A protein surface made largely of proline, alanine and leucine poses an awkward chemical problem. These side chains form no hydrogen bonds, so a binder must recognize them by shape while also accommodating any charged residues nearby. The site considered here was such a patch, on a MarR family DNA-binding transcriptional regulator from Caenispirillum bisanense. All structures and binding outcomes below came from computational prediction, and none was measured.

The target sequence was: MSLFRPDASIGFLTTDVSRLIRRAFERELAASDLPLTVGQARTLAYVVAHAGRRQSALAERMGIEPMTLVNFLDQLEQLGLVERRPHPSDRRAKTVHTTPAAEPLLAALDAIAGRVRARVVAGLTPRRVDALIDTLEHIRDGLTGGEDAS

The starting design, an 88-residue minibinder, was: SNLSDEELAKKAKELFYEFFKENLGEKIAENFAKKFTVPQLGTLMVAYYNDKKEKGVKFSKKSEEIFKIALELYLEFLERKKEKEKSQ

The two are predicted to dock like this:
Amino acid sequence: MSLFRPDASIGFLTTDVSRLIRRAFERELAASDLPLTVGQARTLAYVVAHAGRRQSALAERMGIEPMTLVNFLDQLEQLGLVERRPHPSDRRAKTVHTTPAAEPLLAALDAIAGRVRARVVAGLTPRRVDALIDTLEHIRDGLTGGEDAS
Amino acid sequence: SNLSDEELAKKAKELFYEFFKENLGEKIAENFAKKFTVPQLGTLMVAYYNDKKEKGVKFSKKSEEIFKIALELYLEFLERKKEKEKSQ
């Protein structure tokens, strides 16, 4: 049986890097004057990136429980930042959309995300960053069986 | 300026309201004024303005004038707050 190298494995490195990036975002958000929790901010960002998608698909992409997402969306809707609409072809489903009121908060979150990204890629060439993204996308696609056009 | 801290904050908040009203409408501006503090409103105004300018959006002359004055008052507000925190 081969010796396991947990500190050098792809699995442990990606887990550690993901946690460290999230921690960096949390620190920037806490240092900001934005009136959003980390969960609210993350949810708002996912709604923008996946505008018009089903709530269930959004929860799955975020890796959170459906009721956790519902709670964040309720909070964001109460702030006037998102709205939920009936899905056009499935009456039991809802799609999620940002409102114009979200624009200033999204702009501020983009500024925070930009600072975090700059720290993450510091010392890397654009070519190495592109190669890393391509590699991570390949791995994700292989593990999900490839994204269908659904 | 000769404004008290409270007068400065009030004037800045009034200009934040007018800026958001002009650009996002009265209902959103009223909700922001109810839900957010002066520092939060200033952060949102600056972020919104910079993002729109970077995307090539042109603001009305009124919006540009409001932003210029609001930013001046907001930067003064932040400097006063920073000095108070240092003296404690």
């Amino acid at each position: 049986m081969s010796l396991f190298r947990p500190d050098a494995s792809i699995g442990f490195l990606t887990t550690d890097v993901s946690r460290l990036i999230r921690r960096a975002f949390e620190r920037e958000l806490a240092a900001s004057d934005l009136p959003l929790t980390v969960g609210q901010a993350r949810t708002l960002a996912y709604v923008v990136a996946h505008a018009g998608r089903r709530q269930s698909a959004l929860a799955e992409r975020m890796g959170i429980e459906p009721m956790t997402l519902v709670n964040f969306l309720d909070q964001l809707e109460q702030l006037g930042l998102v709205e939920r609409r009936p899905h056009p072809s499935d009456r039991r489903a809802k799609t999620v959309h940002t409102t114009p009121a979200a624009e200033p908060l999204l702009a501020a979150l983009d500024a925070i995300a930009g600072r975090v990204r700059a720290r993450v890629v510091a010392g890397l060439t654009p070519r190495r960053v592109d190669a890393l993204i391509d590699t991570l996308e390949h791995i994700r696609d292989g593990l999900t069986g490839g994204e269908d056009a659904s | 300026s000769n404004l008290s801290d409270e007068e400065l904050a009030k004037k800045a908040k009034e200009l934040f309201y007018e800026f958001f009203k002009e650009n996002l409408g009265e209902k959103i501006a009223e909700n922001f004024a109810k839900k957010f503090t002066v520092p939060q409103l200033g952060t949102l105004m600056v972020a919104y303005y910079n993002d729109k300018k970077e995307k090539g959006v042109k603001f009305s002359k009124k919006s540009e004038e409001i932003f210029k004055i609001a930013l001046e008052l907001y930067l003064e507000f932040l400097e006063r707050k920073k000095e108070k925190e240092k003296s404690q």

On the target, the site comprised a helical stretch from P100 to D110, the end of another helix at Q78 and L79, and a loop carrying D33, L34 and P35. The binder faced it with its first three helices and the loop between helices 2 and 3. Each variant was made from the current lead, the best design up to that point, and compared with it. Mutations always refer to the binder.

## Variant 1: I28M

I28, in binder helix 2, rested against target P100 and A101. Changing it to methionine had a strongly negative predicted effect, and the starting design remained the lead. The variant could not be placed reliably on the target, so its contacts were unknown. Methionine is also nonpolar, but longer, unbranched and more flexible, which suggested that shape mattered here.

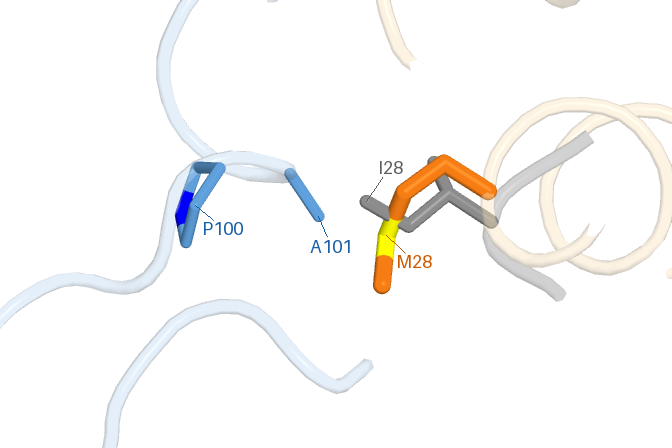
I28M beside target P100 and A101, with the old side chain in gray, the new one in orange and target residues in blue. Here and below, any dashes link polar atoms that lie close in one sampled model; only those that persist from model to model count as bonds in the text.

## Variant 2: F32V

The ring of F32, also in helix 2, lay against target A101 and P104. With valine in its place, the predicted effect was strongly negative, and the mutation was dropped. V32 only grazed A101 and no longer reached P104. The small side chain probably left empty the space that the ring had filled.

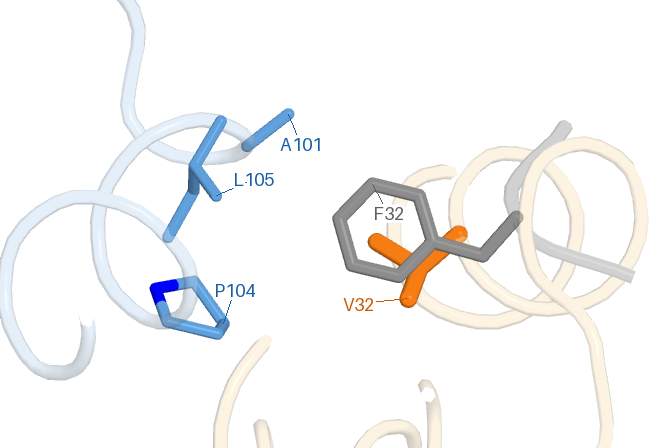
F32V with target A101, P104 and L105.

## Variant 3: L24F and Y48K

L24 in helix 1 touched target P104, while Y48 in helix 3 covered E103 and P104. They became phenylalanine and lysine. The predicted effect was heavily negative, and neither mutation was kept. No dependable binding arrangement emerged. Added bulk at 24 or a charge at 48 could have disturbed the packing around P104, but the pair could not show which was responsible.

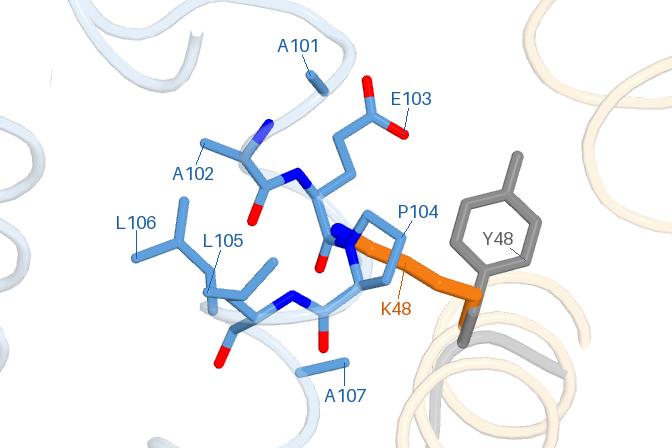
Y48K near target residues A101 to A107, with the variant overlaid on the earlier design's pose.

## Variant 4: F36K and L44I

F36, in the binder's loop, contacted target P35, and L44 in helix 3 met P104 and L105. Substituting lysine and isoleucine gave a large negative predicted effect, leaving the lead unchanged. Again the complex was too uncertain to interpret. Lysine brought a charge to a nonpolar contact, and isoleucine moved a branch closer to the helix backbone; either might have been costly.

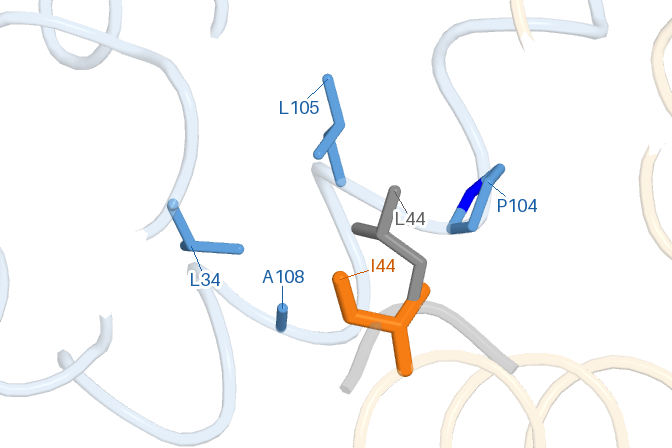
L44I with target L34, P104, L105 and A108.

## Variant 5: F20I and L24I

F20 and L24, a turn apart in helix 1, both leaned on target P104, and both were changed to isoleucine. The predicted effect was roughly neutral, so the starting design stayed in place. I20 had no persistent contact with the target, but I24 reached P100 as well as P104. Elsewhere, binder F32 gained contact with target L105, and binder M45 with P104. Neighboring nonpolar groups may have compensated for the missing ring.

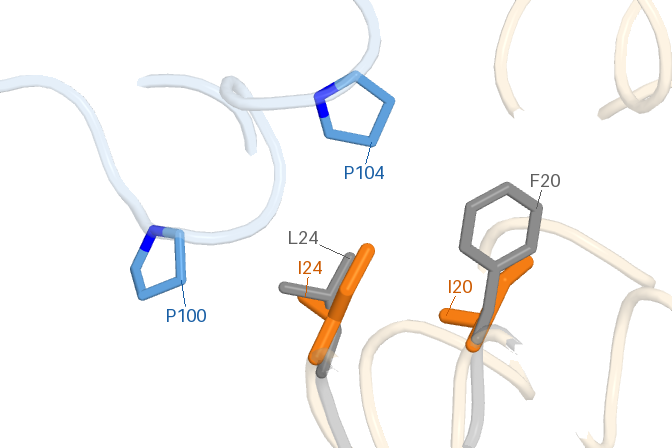
F20I and L24I with target P100 and P104.

## Variant 6: L24Q and F36M

Here L24, against target P104, became glutamine, and F36, against target P35, became methionine. The predicted effect proved strongly negative, and the pair was discarded. Q24 still touched P104 and formed a hydrogen bond to the backbone of P100. M36 stayed on P35, and binder T43 picked up target L34. These contacts did not explain the decline, although the cost of stripping water from an amide might have contributed. A new hydrogen bond did not guarantee a better design.

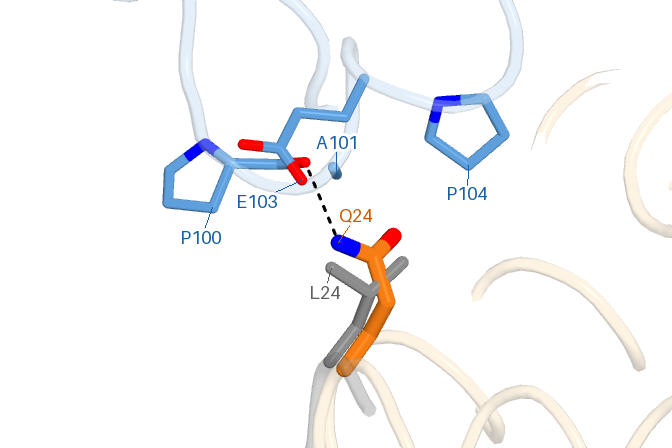
L24Q with target P100, A101, E103 and P104.

## Variant 7: F36L

F36, the loop residue on target P35, was next changed alone, to leucine. The predicted effect was essentially neutral, and the lead kept its phenylalanine. L36 maintained the contact with P35, suggesting that an aliphatic side chain of suitable shape could do the ring's job.

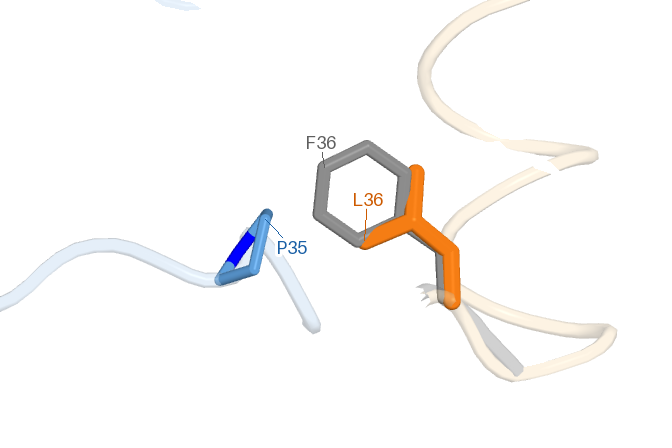
F36L beside target P35.

## Variant 8: D51K

D51 in helix 3 touched target A107 and sat close to the like charge of target D110. Replacing it with lysine had a clearly positive predicted effect, and this variant became the current lead. K51 retained the A107 contact and formed a salt bridge with D110. The likely reason for the gain was that a repulsion had become an attraction. It came even though another acidic binder residue, E54, now lay near D110.

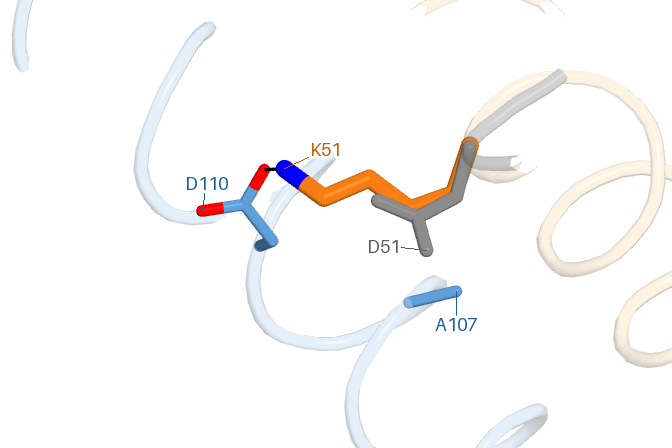
D51K with target A107 and D110.

## Variant 9: K51Q

K51, which touched target A107 and paired with D110, was changed to glutamine. The predicted effect was plainly negative, so lysine stayed. Q51 still met A107, but the salt bridge was gone. Binder N31 also lost its hydrogen bond to the backbone of target L79, and binder E54 moved away from D110. Since glutamine is uncharged, the comparison suggested that lysine contributed through attraction, beyond simply removing the original aspartate.

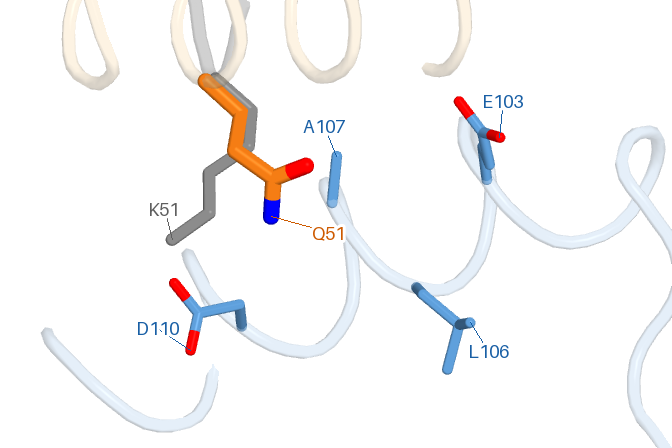
K51Q with target E103, L106, A107 and D110.

## Variant 10: Q40L and L44R

In the current lead, Q40 of helix 3 touched target P35, and L44 bridged P35, P104 and L105. They became leucine and arginine. A large negative predicted effect ruled out the pair, and no credible pose was obtained. Arginine seemed the likelier cause, since it put a bulky charged group among nonpolar residues, but neither mutation was tested alone.

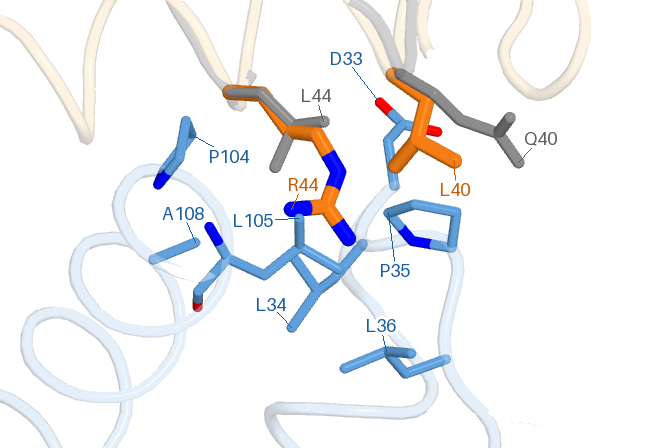
Q40L and L44R near target D33 to L36, P104, L105 and A108, with the variant overlaid on the earlier design's pose.

## Variant 11: A47V and K52E

In helix 3, A47 sat against target A107 and A108, and K52 formed a salt bridge with target E103. With valine and glutamate at these positions, the predicted effect was sharply negative, and the lead was retained. The variant had no well-defined position on the target. Valine may have crowded the close approach between helices, while glutamate would have faced E103 with a like charge. Their separate contributions remained unknown.

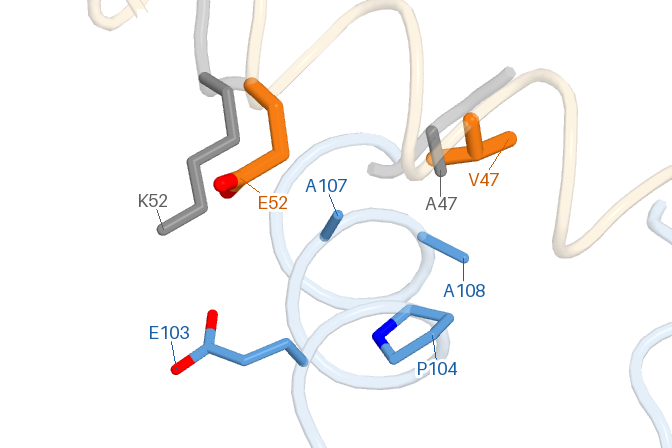
A47V and K52E with target E103, P104, A107 and A108.

## Variant 12: A47M and Y48R

A47, facing target A107 and A108, became methionine, and Y48, covering E103 and P104, became arginine. Their joint predicted effect was strongly negative, and both were set aside. The modelled complex was unreliable. Methionine may have been too large for a space occupied by a methyl group. Arginine could in principle have paired with E103, but might have suited P104 poorly.

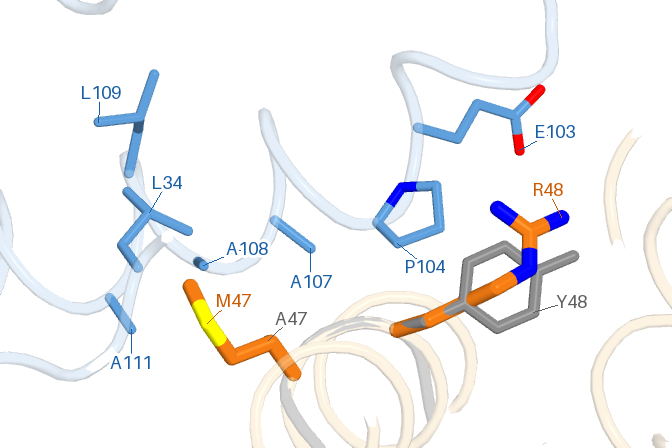
A47M and Y48R near target L34, E103, P104, A107 to L109 and A111, with the variant overlaid on the earlier design's pose.

## Variant 13: I28T

I28, which contacted target P100 and A101, was replaced with threonine. This had a clearly negative predicted effect, so isoleucine was kept. T28 touched A101 but lost P100, and binder E54 no longer lay near target D110. Threonine branches like isoleucine but is shorter and more polar. Together with the methionine result, this suggested that the position needed both nonpolar reach and a compact, branched shape.

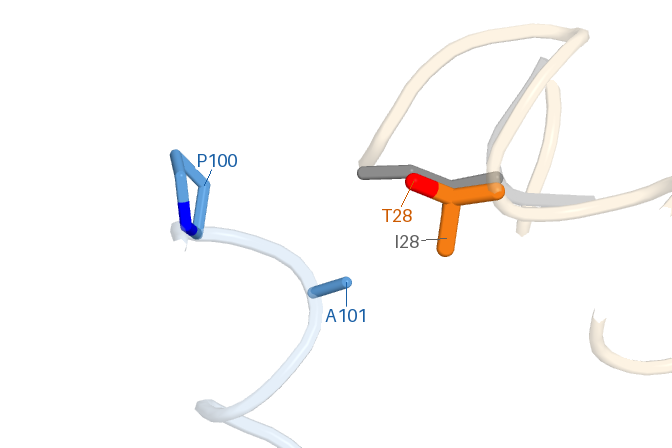
I28T with target P100 and A101.

## Variant 14: L24K

L24, resting on target P104, was changed to lysine. The predicted effect was negative by a wide margin, and the lead stood. No trustworthy pose remained. Because this mutation came alone, the loss could be assigned to position 24, where a charged group probably suited the proline surface poorly. That reading agreed with the earlier variants, among which only the one with isoleucine here had held its ground.

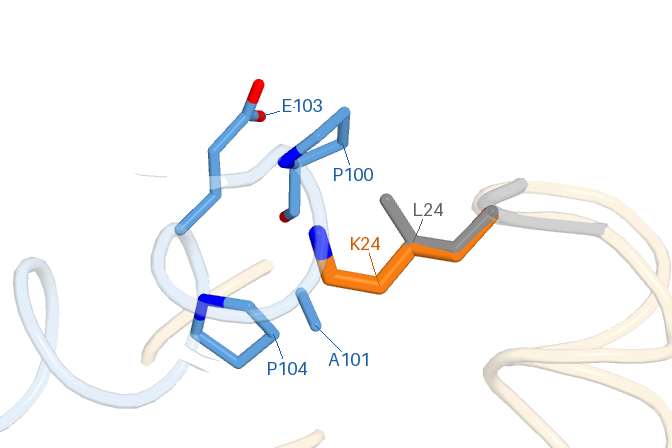
L24K near target P100, A101, E103 and P104, with the variant overlaid on the earlier design's pose.

## Variant 15: F32Y and F36I

F32 lay on target A101 and P104, and F36 in the current lead touched both P35 and L79. They became tyrosine and isoleucine. The predicted effect was strongly negative, and neither was carried forward. Y32 kept the old contacts and added a hydrogen bond to the backbone of A101, whereas I36 made no lasting target contact. Binder Q40 gained a hydrogen bond to the backbone of target D33, and binder E54 shifted away from D110. Lost packing at 36 was a plausible cause, though burying the new hydroxyl at 32 might also have carried a cost.

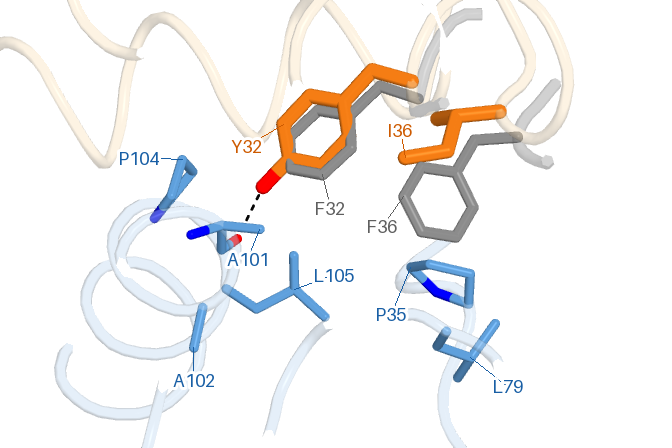
F32Y and F36I with target P35, L79, A101, A102, P104 and L105.

## Variant 16: Y48L

Y48, spanning target E103 and P104, was changed to leucine. The predicted effect was about neutral, and tyrosine remained in the lead. L48 touched the same residues, although binder F20 lost contact with P104. Nonpolar coverage apparently sufficed at 48, without a ring or a hydroxyl.

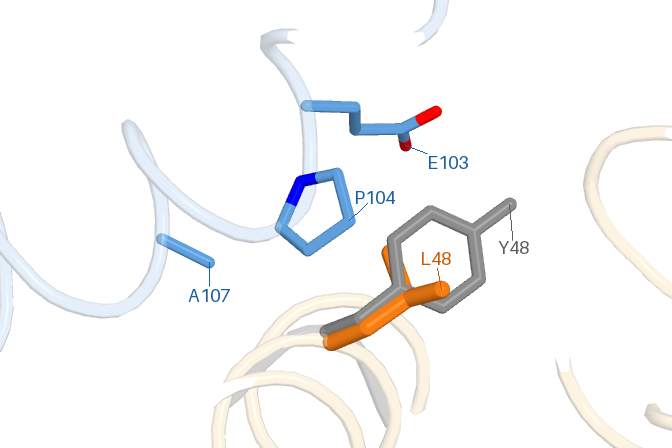
Y48L with target E103, P104 and A107.

## Variant 17: P39A and K81R

P39 in helix 3 touched target D33, while K81 in helix 4 had no consistent target contact. They became alanine and arginine. The predicted effect was clearly positive, and the variant took over as the current lead. A39 stayed against D33, R81 formed a salt bridge with it, and binder E54 was no longer close to target D110. The new charge pair offered a likely explanation, but alanine might also have helped by easing the local backbone geometry. Neither mutation could take the credit alone.

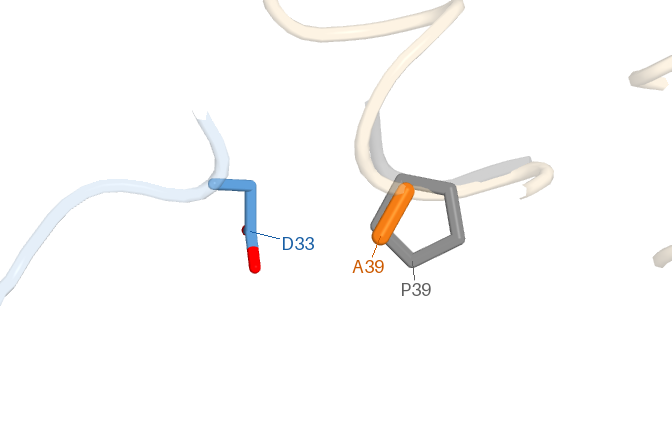
P39A beside target D33.

## Variant 18: F36Y and R81Y

F36, touching target P35 and L79, and R81, paired with target D33, both became tyrosine. The predicted effect was strongly negative, so the lead was unchanged. Y36 touched only P35, and Y81 did not engage the target steadily. Binder N31 lost its hydrogen bond to the backbone of target L79, K35 traded its packing against L79 for such a bond, and A39 left D33. Binder Q40 gained a hydrogen bond to the D33 backbone, while E54 again approached D110. The lost salt bridge and the poorer packing around L79 could both have contributed.

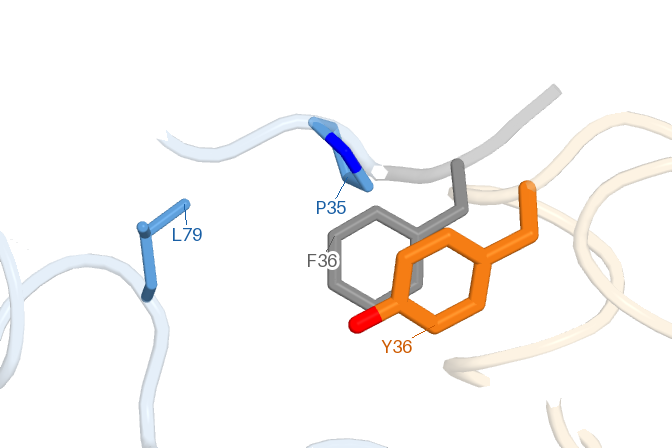
F36Y with target P35 and L79.

## The final design

The best design overall was variant 17, carrying P39A, D51K and K81R. It was predicted to be far better than the starting design, and its interface was modelled with confidence.

Its sequence was: SNLSDEELAKKAKELFYEFFKENLGEKIAENFAKKFTVAQLGTLMVAYYNKKKEKGVKFSKKSEEIFKIALELYLEFLERRKEKEKSQ

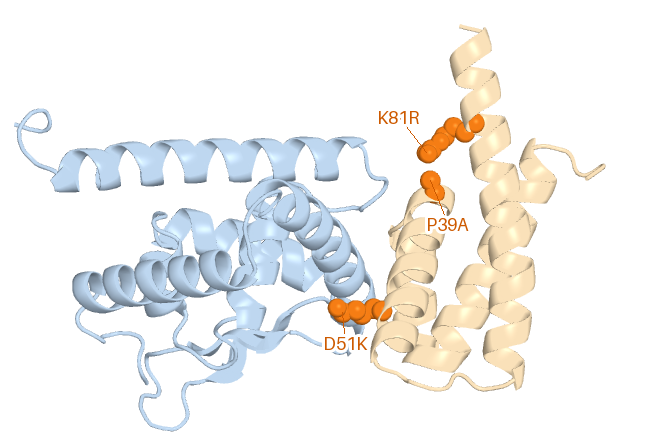
The whole final complex, with the target in pale blue, the binder in pale orange and the side chains that differ from the start as orange spheres.

## What the target wants from a binder

The predictions favored a closely fitted nonpolar center around target P104 and its neighbors. Single mutations supported keeping isoleucine at binder position 28, a large ring at 32 and an uncharged side chain such as leucine at 24. Leucine could stand in for the aromatic residue at 36 or 48, and F20 was replaceable when accompanied by L24I. L44 and the small A47 also seemed worth preserving, though they were only changed alongside other mutations.

Around that center, the predictions favored positive charges opposite the target's acidic residues: binder K51 with D110, K52 with E103 and R81 with D33, the last introduced together with A39. The evidence was most direct for K51. Binder N31 and K35 added hydrogen bonds to the target backbone at L79 and Q78.

The modelled outcomes argued against charges in the nonpolar center, an acidic residue at 51, a small side chain at 32 and, more tentatively, added bulk at 47. Variants that gained backbone hydrogen bonds while altering the nonpolar contacts also fared poorly. The preferred approach was to preserve the central fit and match the charges at its rim.